Fitting a minibinder to a bacteriocin immunity protein

How can a small protein cover exposed hydrocarbon and aromatic rings while also accommodating the charged groups around them? That is the problem posed by this largely helical site on a bacteriocin immunity protein from Bacilli, where isoleucines, tyrosines and a proline lie among lysines, glutamates and polar amides.

The target sequence is: MHLSIQNQLTLLHDLLDEQITYKKVSIDEYKQIKKLVQSIITNRDVEGELLNILPEIYYYGIKGENAQSYFAHITENEQKIKRWLRMINQVKLHQSG

The starting binder, 85 residues long, is: SEEERKELIEILKDSIDLLELIYKVMKSRGSDPKKIERVKKLLDKFKKALKKVESGGGSVSAAFSFFSEDFIPLALFLAIIAAAA

Predicted complex (target, then binder):
């Protein structure tokens, strides 16, 4: 069974949402975000609007892995993360089956 | 500083990984050859910068100004847009 774009977007949304909700993250979660972005990019069903934010999210993961303070990294990027979550939600509604 | 150099190396390595994936996806989908060439040239620039930073022969400060943190996300964004179009 092919992993649906809806499942990929839900996983990405939940990873990001938990970070800003709890202000906590592990290095493995940053690695998961990077891998999920790569998987989404290869999905033939990805929408063009989503492609506008995926490189930003990937870069957030890169910086997170190298951050001296994960709390600071989350808080410094909180407004960007909220914008990404809004976009992901909009795309999920358009692609809802 | 050595801390900044180490961070730049990791950023460049991860950016190259994503650009390699984008390049492969564009080739497999038969994207516009001119757009594929643009991504390939960007990938080559990142690889060259990584070699300079890893060798320790060049100024990290000069390389860092060219590859500021804002430039790297922009370059990845432009590669994605080229692939989508």
């Amino acid at each position: 069974m092919h992993l649906s774009i809806q499942n990929q977007l839900t996983l990405l949304h939940d990873l990001l949402d938990e970070q800003i909700t709890y202000k906590k993250v592990s290095i493995d979660e940053y690695k998961q975000i990077k891998k999920l972005v790569q998987s989404i990019i290869t999905n033939r069903d990805v929408e063009g609007e989503l492609l506008n934010i995926l490189p930003e999210i990937y870069y957030y993961g890169i910086k997170g892995e190298n951050a001296q303070s994960y709390f600071a990294h989350i808080t410094e990027n909180e407004q960007k993360i909220k914008r990404w979550l809004r976009m992901i939600n909009q795309v999920k509604l358009h692609q809802s089956g | 500083s050595e801390e900044e150099r180490k961070e730049l190396i990791e950023i460049l390595k991860d950016s190259i990984d994503l650009l390699e994936l984008i390049y492969k996806v564009m080739k497999s989908r038969g994207s516009d050859p001119k757009k594929i060439e643009r991504v390939k040239k960007l990938l080559d620039k990142f690889k060259k910068a990584l070699k300079k930073v890893e060798s320790g022969g060049g100024s990290v400060s000069a390389a860092f100004s060219f590859f500021s943190e804002d430039f790297i996300p922009l370059a990845l964004f432009l590669a994605i847009i080229a692939a989508a179009a």

The binder meets the target with its helices 1 and 4. Each mutant is made from the working design, the best so far, and compared with it. All structures here, and every verdict on which way binding shifts, come from computation and have not been checked by experiment.

1. Q: What does F77K, an aromatic ring exchanged for a flexible cation in binder helix 4, do? A: It is predicted to be helpful and enters the working design. Phe77 rests against the target's Asn52 and Pro55. Lys77 keeps those contacts and adds a salt bridge to Glu56, while binder Ala84 reaches target Leu51. A polar side chain may suit this partly charged patch better, though the bridge itself need not be the cause.

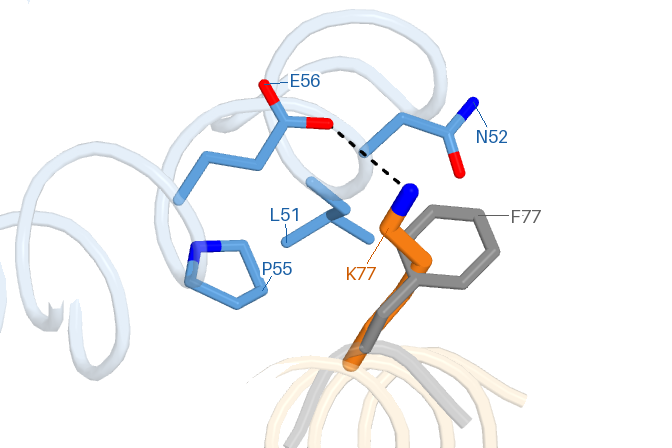
F77K with target Leu51, Asn52, Pro55 and Glu56, in the close-up colours of gray for the old side chain, orange for the new and blue for the target. Throughout, dashed lines are the polar contacts of just the one model drawn; a bond that most other predictions lack is treated as absent in the text.

2. Q: How does L21Q, which puts an amide in helix 1, fare? A: The prediction is harmful, so leucine stays. Leu21 lies against target Gln38 and Thr42, which glutamine only grazes. Binder Arg29 trades its contacts with target Thr42 and Arg44 for a salt bridge to Asp45, and binder Ile80 leaves target Leu51. Looser packing is a plausible cause.

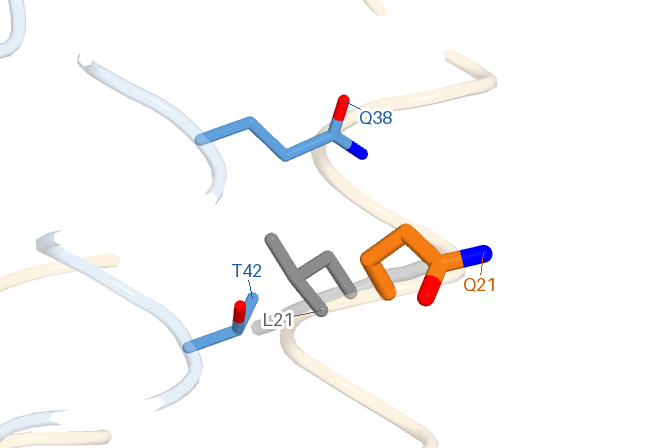
L21Q with target Gln38 and Thr42.

3. Q: What follows when L76G removes a side chain from helix 4? A: This is predicted to be very harmful and is not kept. Leu76 only brushes target Pro55 and Tyr58, yet the mutant cannot be placed reliably on the target. Glycine probably leaves a gap over these nonpolar rings, and its flexibility may also destabilize the helix.

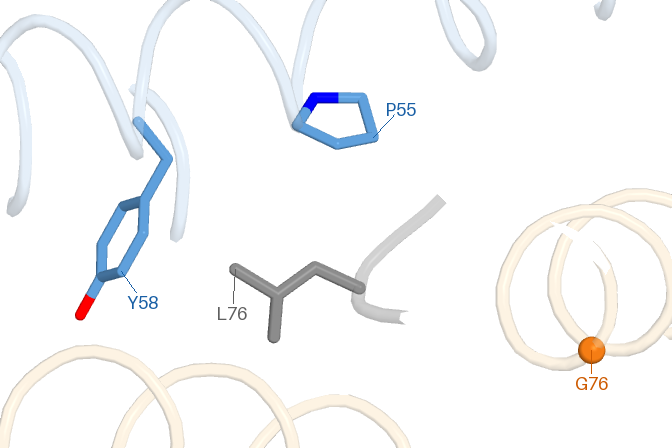
L76G, laid onto the earlier design's pose, with target Pro55 and Tyr58.

4. Q: What does I11Y, bringing a phenol ring to helix 1, do? A: It is predicted to be harmful, and Ile11 remains. Isoleucine sits against target Ile62, and tyrosine extends to Lys63 and Asn66 as well. However, the salt bridges from binder Glu7 to target Lys63 and from binder Lys77 to target Glu56 disappear, and Lys77 leaves Pro55. The bulky ring may shift how the binder sits.

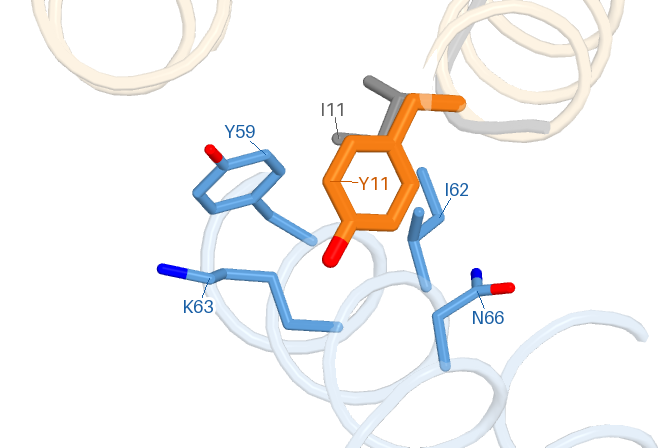
I11Y with target Tyr59, Ile62, Lys63 and Asn66.

5. Q: How does K77H in helix 4 compare? A: It is predicted to be harmless but no gain, so lysine stays. His77 makes no lasting contact, giving up target Asn52, Pro55 and the Glu56 salt bridge. The contacts do not explain the tie, which suggests that the bridge is dispensable.

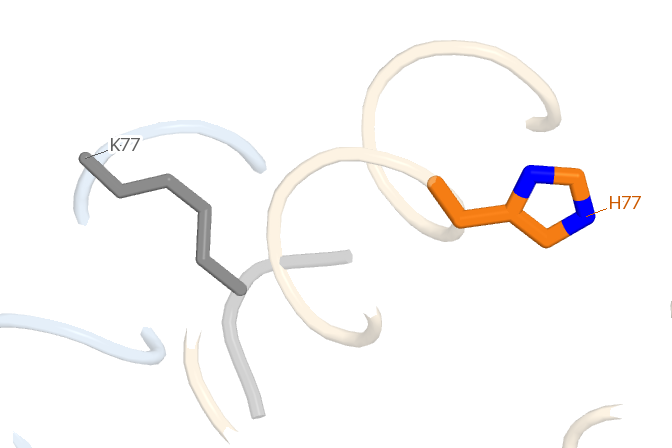
K77H, with the old binder laid onto the new pose and no target residue near enough to draw.

6. Q: What comes of A83L, a larger side chain near the end of helix 4? A: Predicted to be helpful, it is carried forward. Ala83 has no consistent partner, whereas leucine just reaches target Ile41. Extra cover for that hydrophobic side chain may contribute, although so light a touch is a thin explanation.

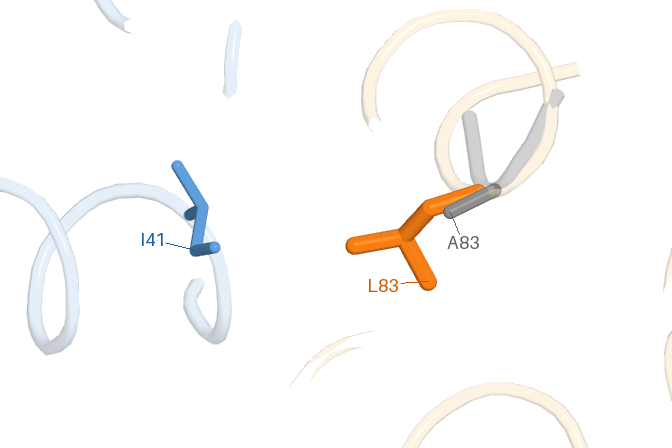
A83L with target Ile41.

7. Q: What happens when E7A takes a negative charge from helix 1? A: The mutation is predicted to be neutral and is not adopted. Glu7 forms a salt bridge with target Lys63 and leans on Asn66, while alanine only skims Asn66. An exposed ion pair competes with water, which may be why losing it matters little.

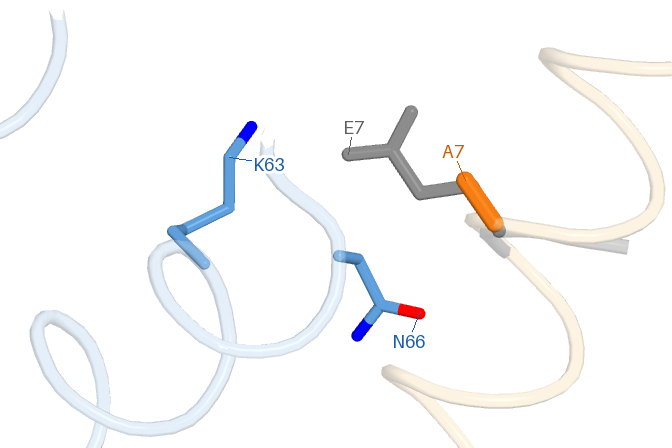
E7A with target Lys63 and Asn66.

8. Q: And E69Y, an aromatic in place of an acid in helix 4? A: It is predicted to be harmless, with no advantage, and Glu69 stays. Either side chain makes only glancing contact with target Tyr59 and Lys63, so this position seems too loosely engaged to distinguish them.

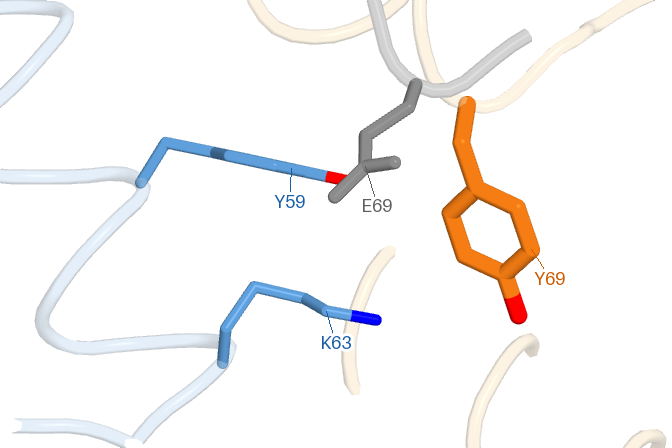
E69Y with target Tyr59 and Lys63.

9. Q: What does I11L, which moves a side-chain branch in helix 1, change? A: The predicted effect is neutral, leaving the working design as it is. Leucine retains target Ile62 and adds Lys63. Binder Ser68 gains hydrogen bonds to target Tyr59 and Lys63, while binder Lys77 parts from target Asn52. An aliphatic residue of the same size apparently fits more easily than tyrosine.

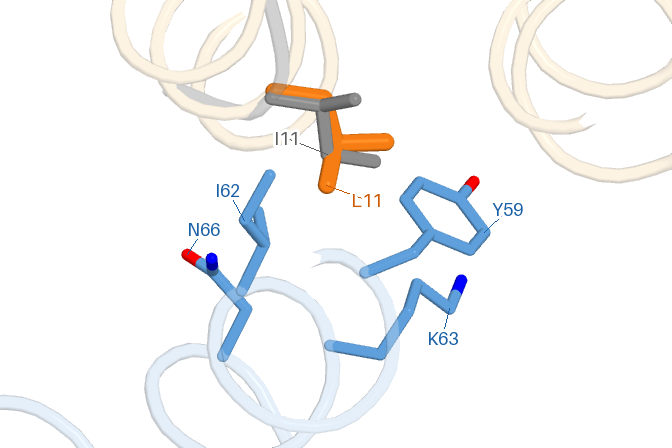
I11L with target Tyr59, Ile62, Lys63 and Asn66.

10. Q: How does the binder respond to L18E, a new carboxylate in helix 1? A: The mutation is predicted to be severely harmful and is discarded. Leu18 nestles against target Ile41 and Tyr58, but with glutamate no dependable bound arrangement emerges. The likely reason is the cost of stripping water from a charge to set it on a hydrophobic surface.

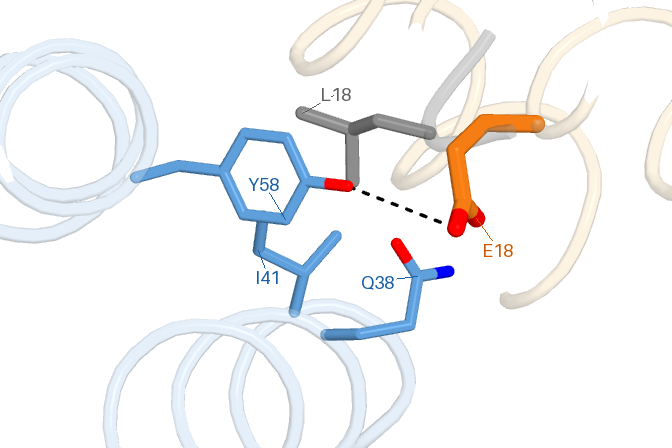
L18E with target Gln38, Ile41 and Tyr58.

11. Q: What about D14A, trimming an acid in helix 1 to a methyl group? A: This one is predicted to be helpful and joins the working design. Asp14 has a salt bridge to target Lys34 but also lies near the like-charged Glu65. Alanine sheds both while keeping the backbone hydrogen bond to Tyr58 and the contact with Ile62. Removing repulsion, and a charge beside nonpolar groups, may outweigh the lost bridge.

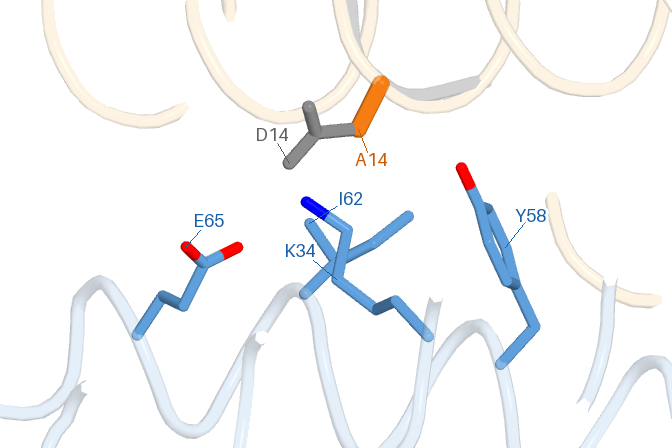
D14A with target Lys34, Tyr58, Ile62 and Glu65.

12. Q: What results from L76F, an aromatic ring in helix 4? A: A helpful change is predicted, and Phe76 is kept. In the working design leucine rests on target Tyr58, whereas phenylalanine spans Pro55, Tyr58, Tyr59 and Ile62, although binder Ile80 loses target Leu51. Taken with the glycine mutant, this suggests that the position rewards filling the space among these target side chains.

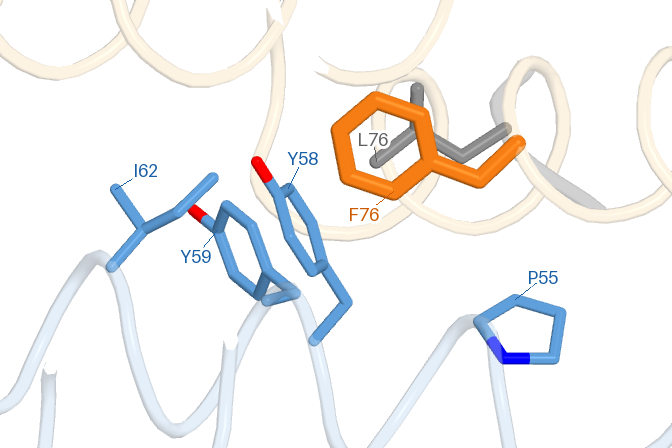
L76F with target Pro55, Tyr58, Tyr59 and Ile62.

13. Q: How does L21H, placing an imidazole in helix 1, turn out? A: It is predicted to be harmless without improving matters, so Leu21 stays. Histidine preserves the packing against target Gln38 and Thr42 and adds a hydrogen bond to the Gln38 backbone. Set beside glutamine, it implies that polarity is acceptable here provided the packing survives.

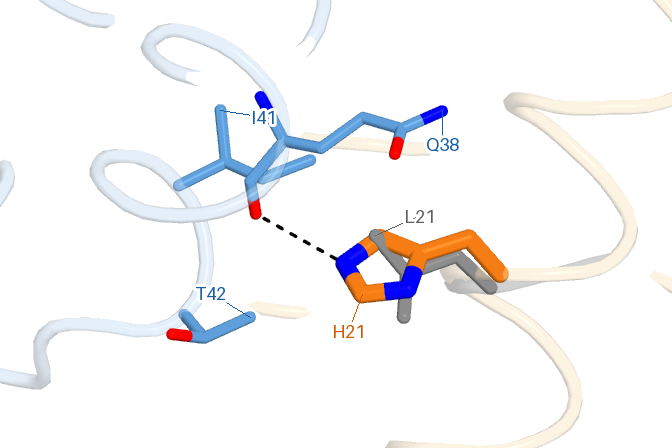
L21H with target Gln38, Ile41 and Thr42.

14. Q: What does L83I, a swap of isomers in helix 4, do? A: It is predicted to be very harmful, and leucine is retained. Leu83 lightly touches target Ile41 and Thr42, and isoleucine only Ile41. Elsewhere binder Ile22, Phe76 and Lys77 lose links to target Ile41, Tyr59 and Asn52 respectively, while other contacts form. Branching next to the backbone may disturb the helix, but the contacts do not account for so large an effect.

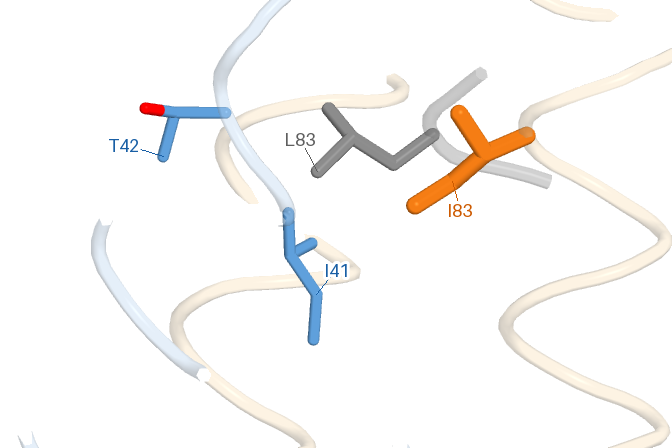
L83I with target Ile41 and Thr42.

15. Q: What if K77L replaces a cation in helix 4 with hydrocarbon? A: The prediction is strongly harmful, so Lys77 stays. At this stage lysine donates a hydrogen bond to target Asn52 and lies on Pro55, and leucine keeps only Pro55. The lost bond may matter here, but histidine's earlier tie without it argues against a general requirement.

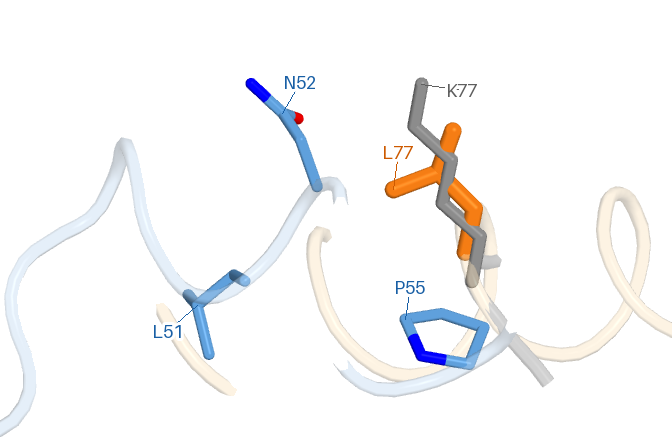
K77L with target Leu51, Asn52 and Pro55.

16. Q: How does I81V, shortening a helix 4 side chain, compare? A: Its predicted effect is neutral, and it is not carried forward. Ile81 grazes target Leu51, and valine settles more firmly against it. Both are branched and nonpolar, and they seem interchangeable at this edge of the site.

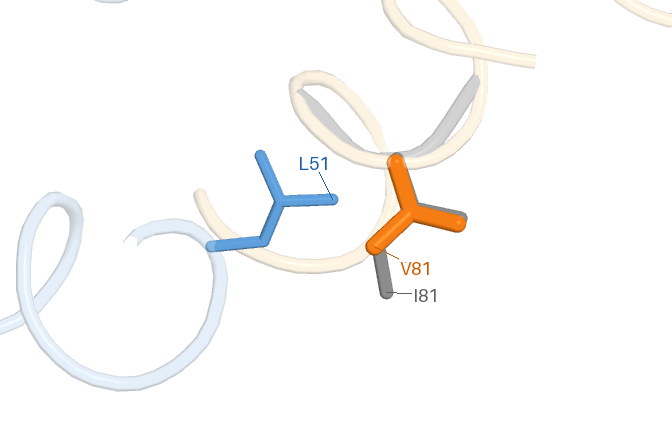
I81V with target Leu51.

17. Q: What happens with P73V, which replaces a proline in helix 4? A: It is predicted to be helpful and is adopted. Pro73 meets target Tyr59, while valine also reaches Pro55 and Glu56. Among other shifts, binder Lys77 exchanges its hydrogen bond to target Asn52 for the Glu56 salt bridge, and binder Ile80 regains target Leu51. Broader packing and a restored backbone NH could each contribute.

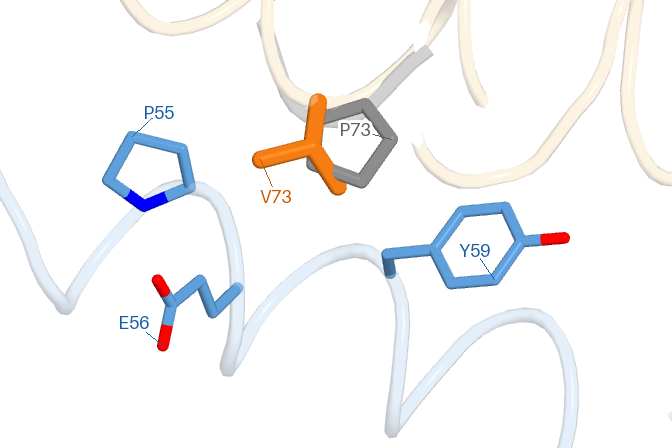
P73V with target Pro55, Glu56 and Tyr59.

18. Q: What is the effect of S28E, adding an acid to helix 1? A: It is predicted to be harmless but brings no benefit, so serine remains. Neither residue holds any persistent contact with the target, and the new charge presumably stays in water.

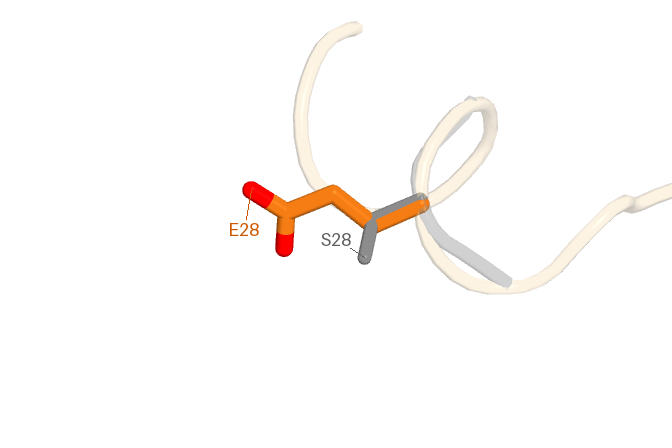
S28E, with no target residue near enough to draw.

19. Q: How does K77L fare now that helix 4 carries Val73? A: This time it is predicted to be neutral, and lysine is kept. Leucine gives up target Asn52 and the Glu56 salt bridge but holds Pro55 and reaches Leu51. That hydrophobic contact, which Leu77 lacks in the Pro73 background, may compensate. A mutation's predicted effect can therefore depend on a neighbour one helical turn away.

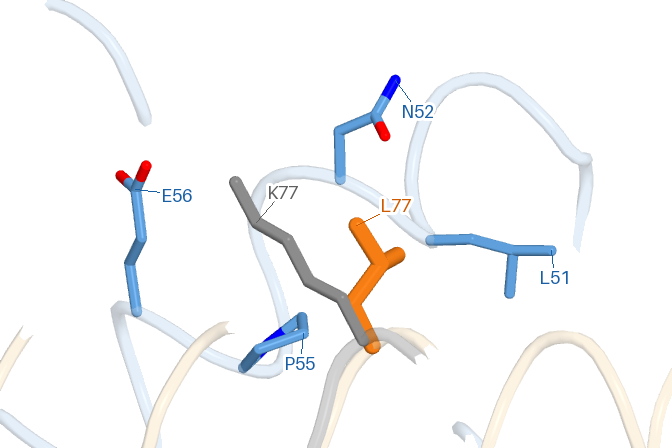
K77L with target Leu51, Asn52, Pro55 and Glu56.

The best design overall is mutant 17, which combines F77K, A83L, D14A, L76F and P73V. It is predicted to bind far better than the starting design, and its interface is modelled with confidence.

Its sequence is: SEEERKELIEILKASIDLLELIYKVMKSRGSDPKKIERVKKLLDKFKKALKKVESGGGSVSAAFSFFSEDFIVLAFKLAIIALAA

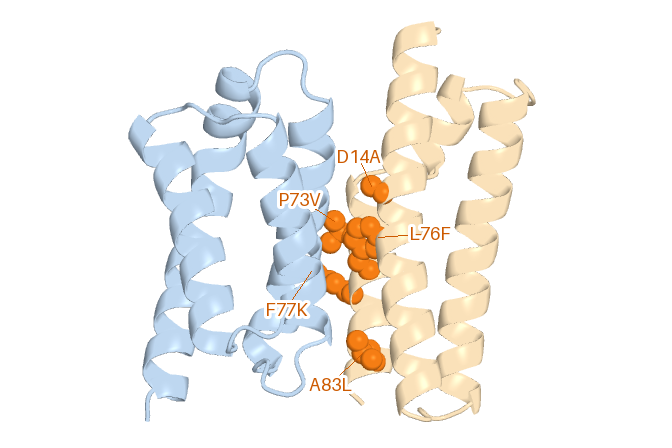
The whole final complex, with the target pale blue, the binder pale orange and the side chains that differ from the start as orange spheres.

What, then, does this target want from a binder? The predictions favor nonpolar cover over target Ile41, Pro55, Tyr58, Tyr59 and Ile62. Binder helix 4 supplies it with a large aromatic at 76, valine rather than proline at 73 and leucine at 83, supported by the unmutated Ile72 and Ile80. On helix 1, they favor a medium aliphatic side chain at 11, a small uncharged one at 14, leucine at 18, and a residue at 21 that stays snug against target Gln38 and Thr42.

Around that core, lysine is a dependable choice at binder position 77, where leucine is tolerated only once Val73 is present. Binder positions 7, 28, 69 and 81 accept the substitutions tried with little predicted change. The predictions argue against glycine at 76, an acid at 14 or especially 18, tyrosine at 11, glutamine at 21 and isoleucine at 83. Overall, they favor well-fitted hydrophobic packing more consistently than any single salt bridge.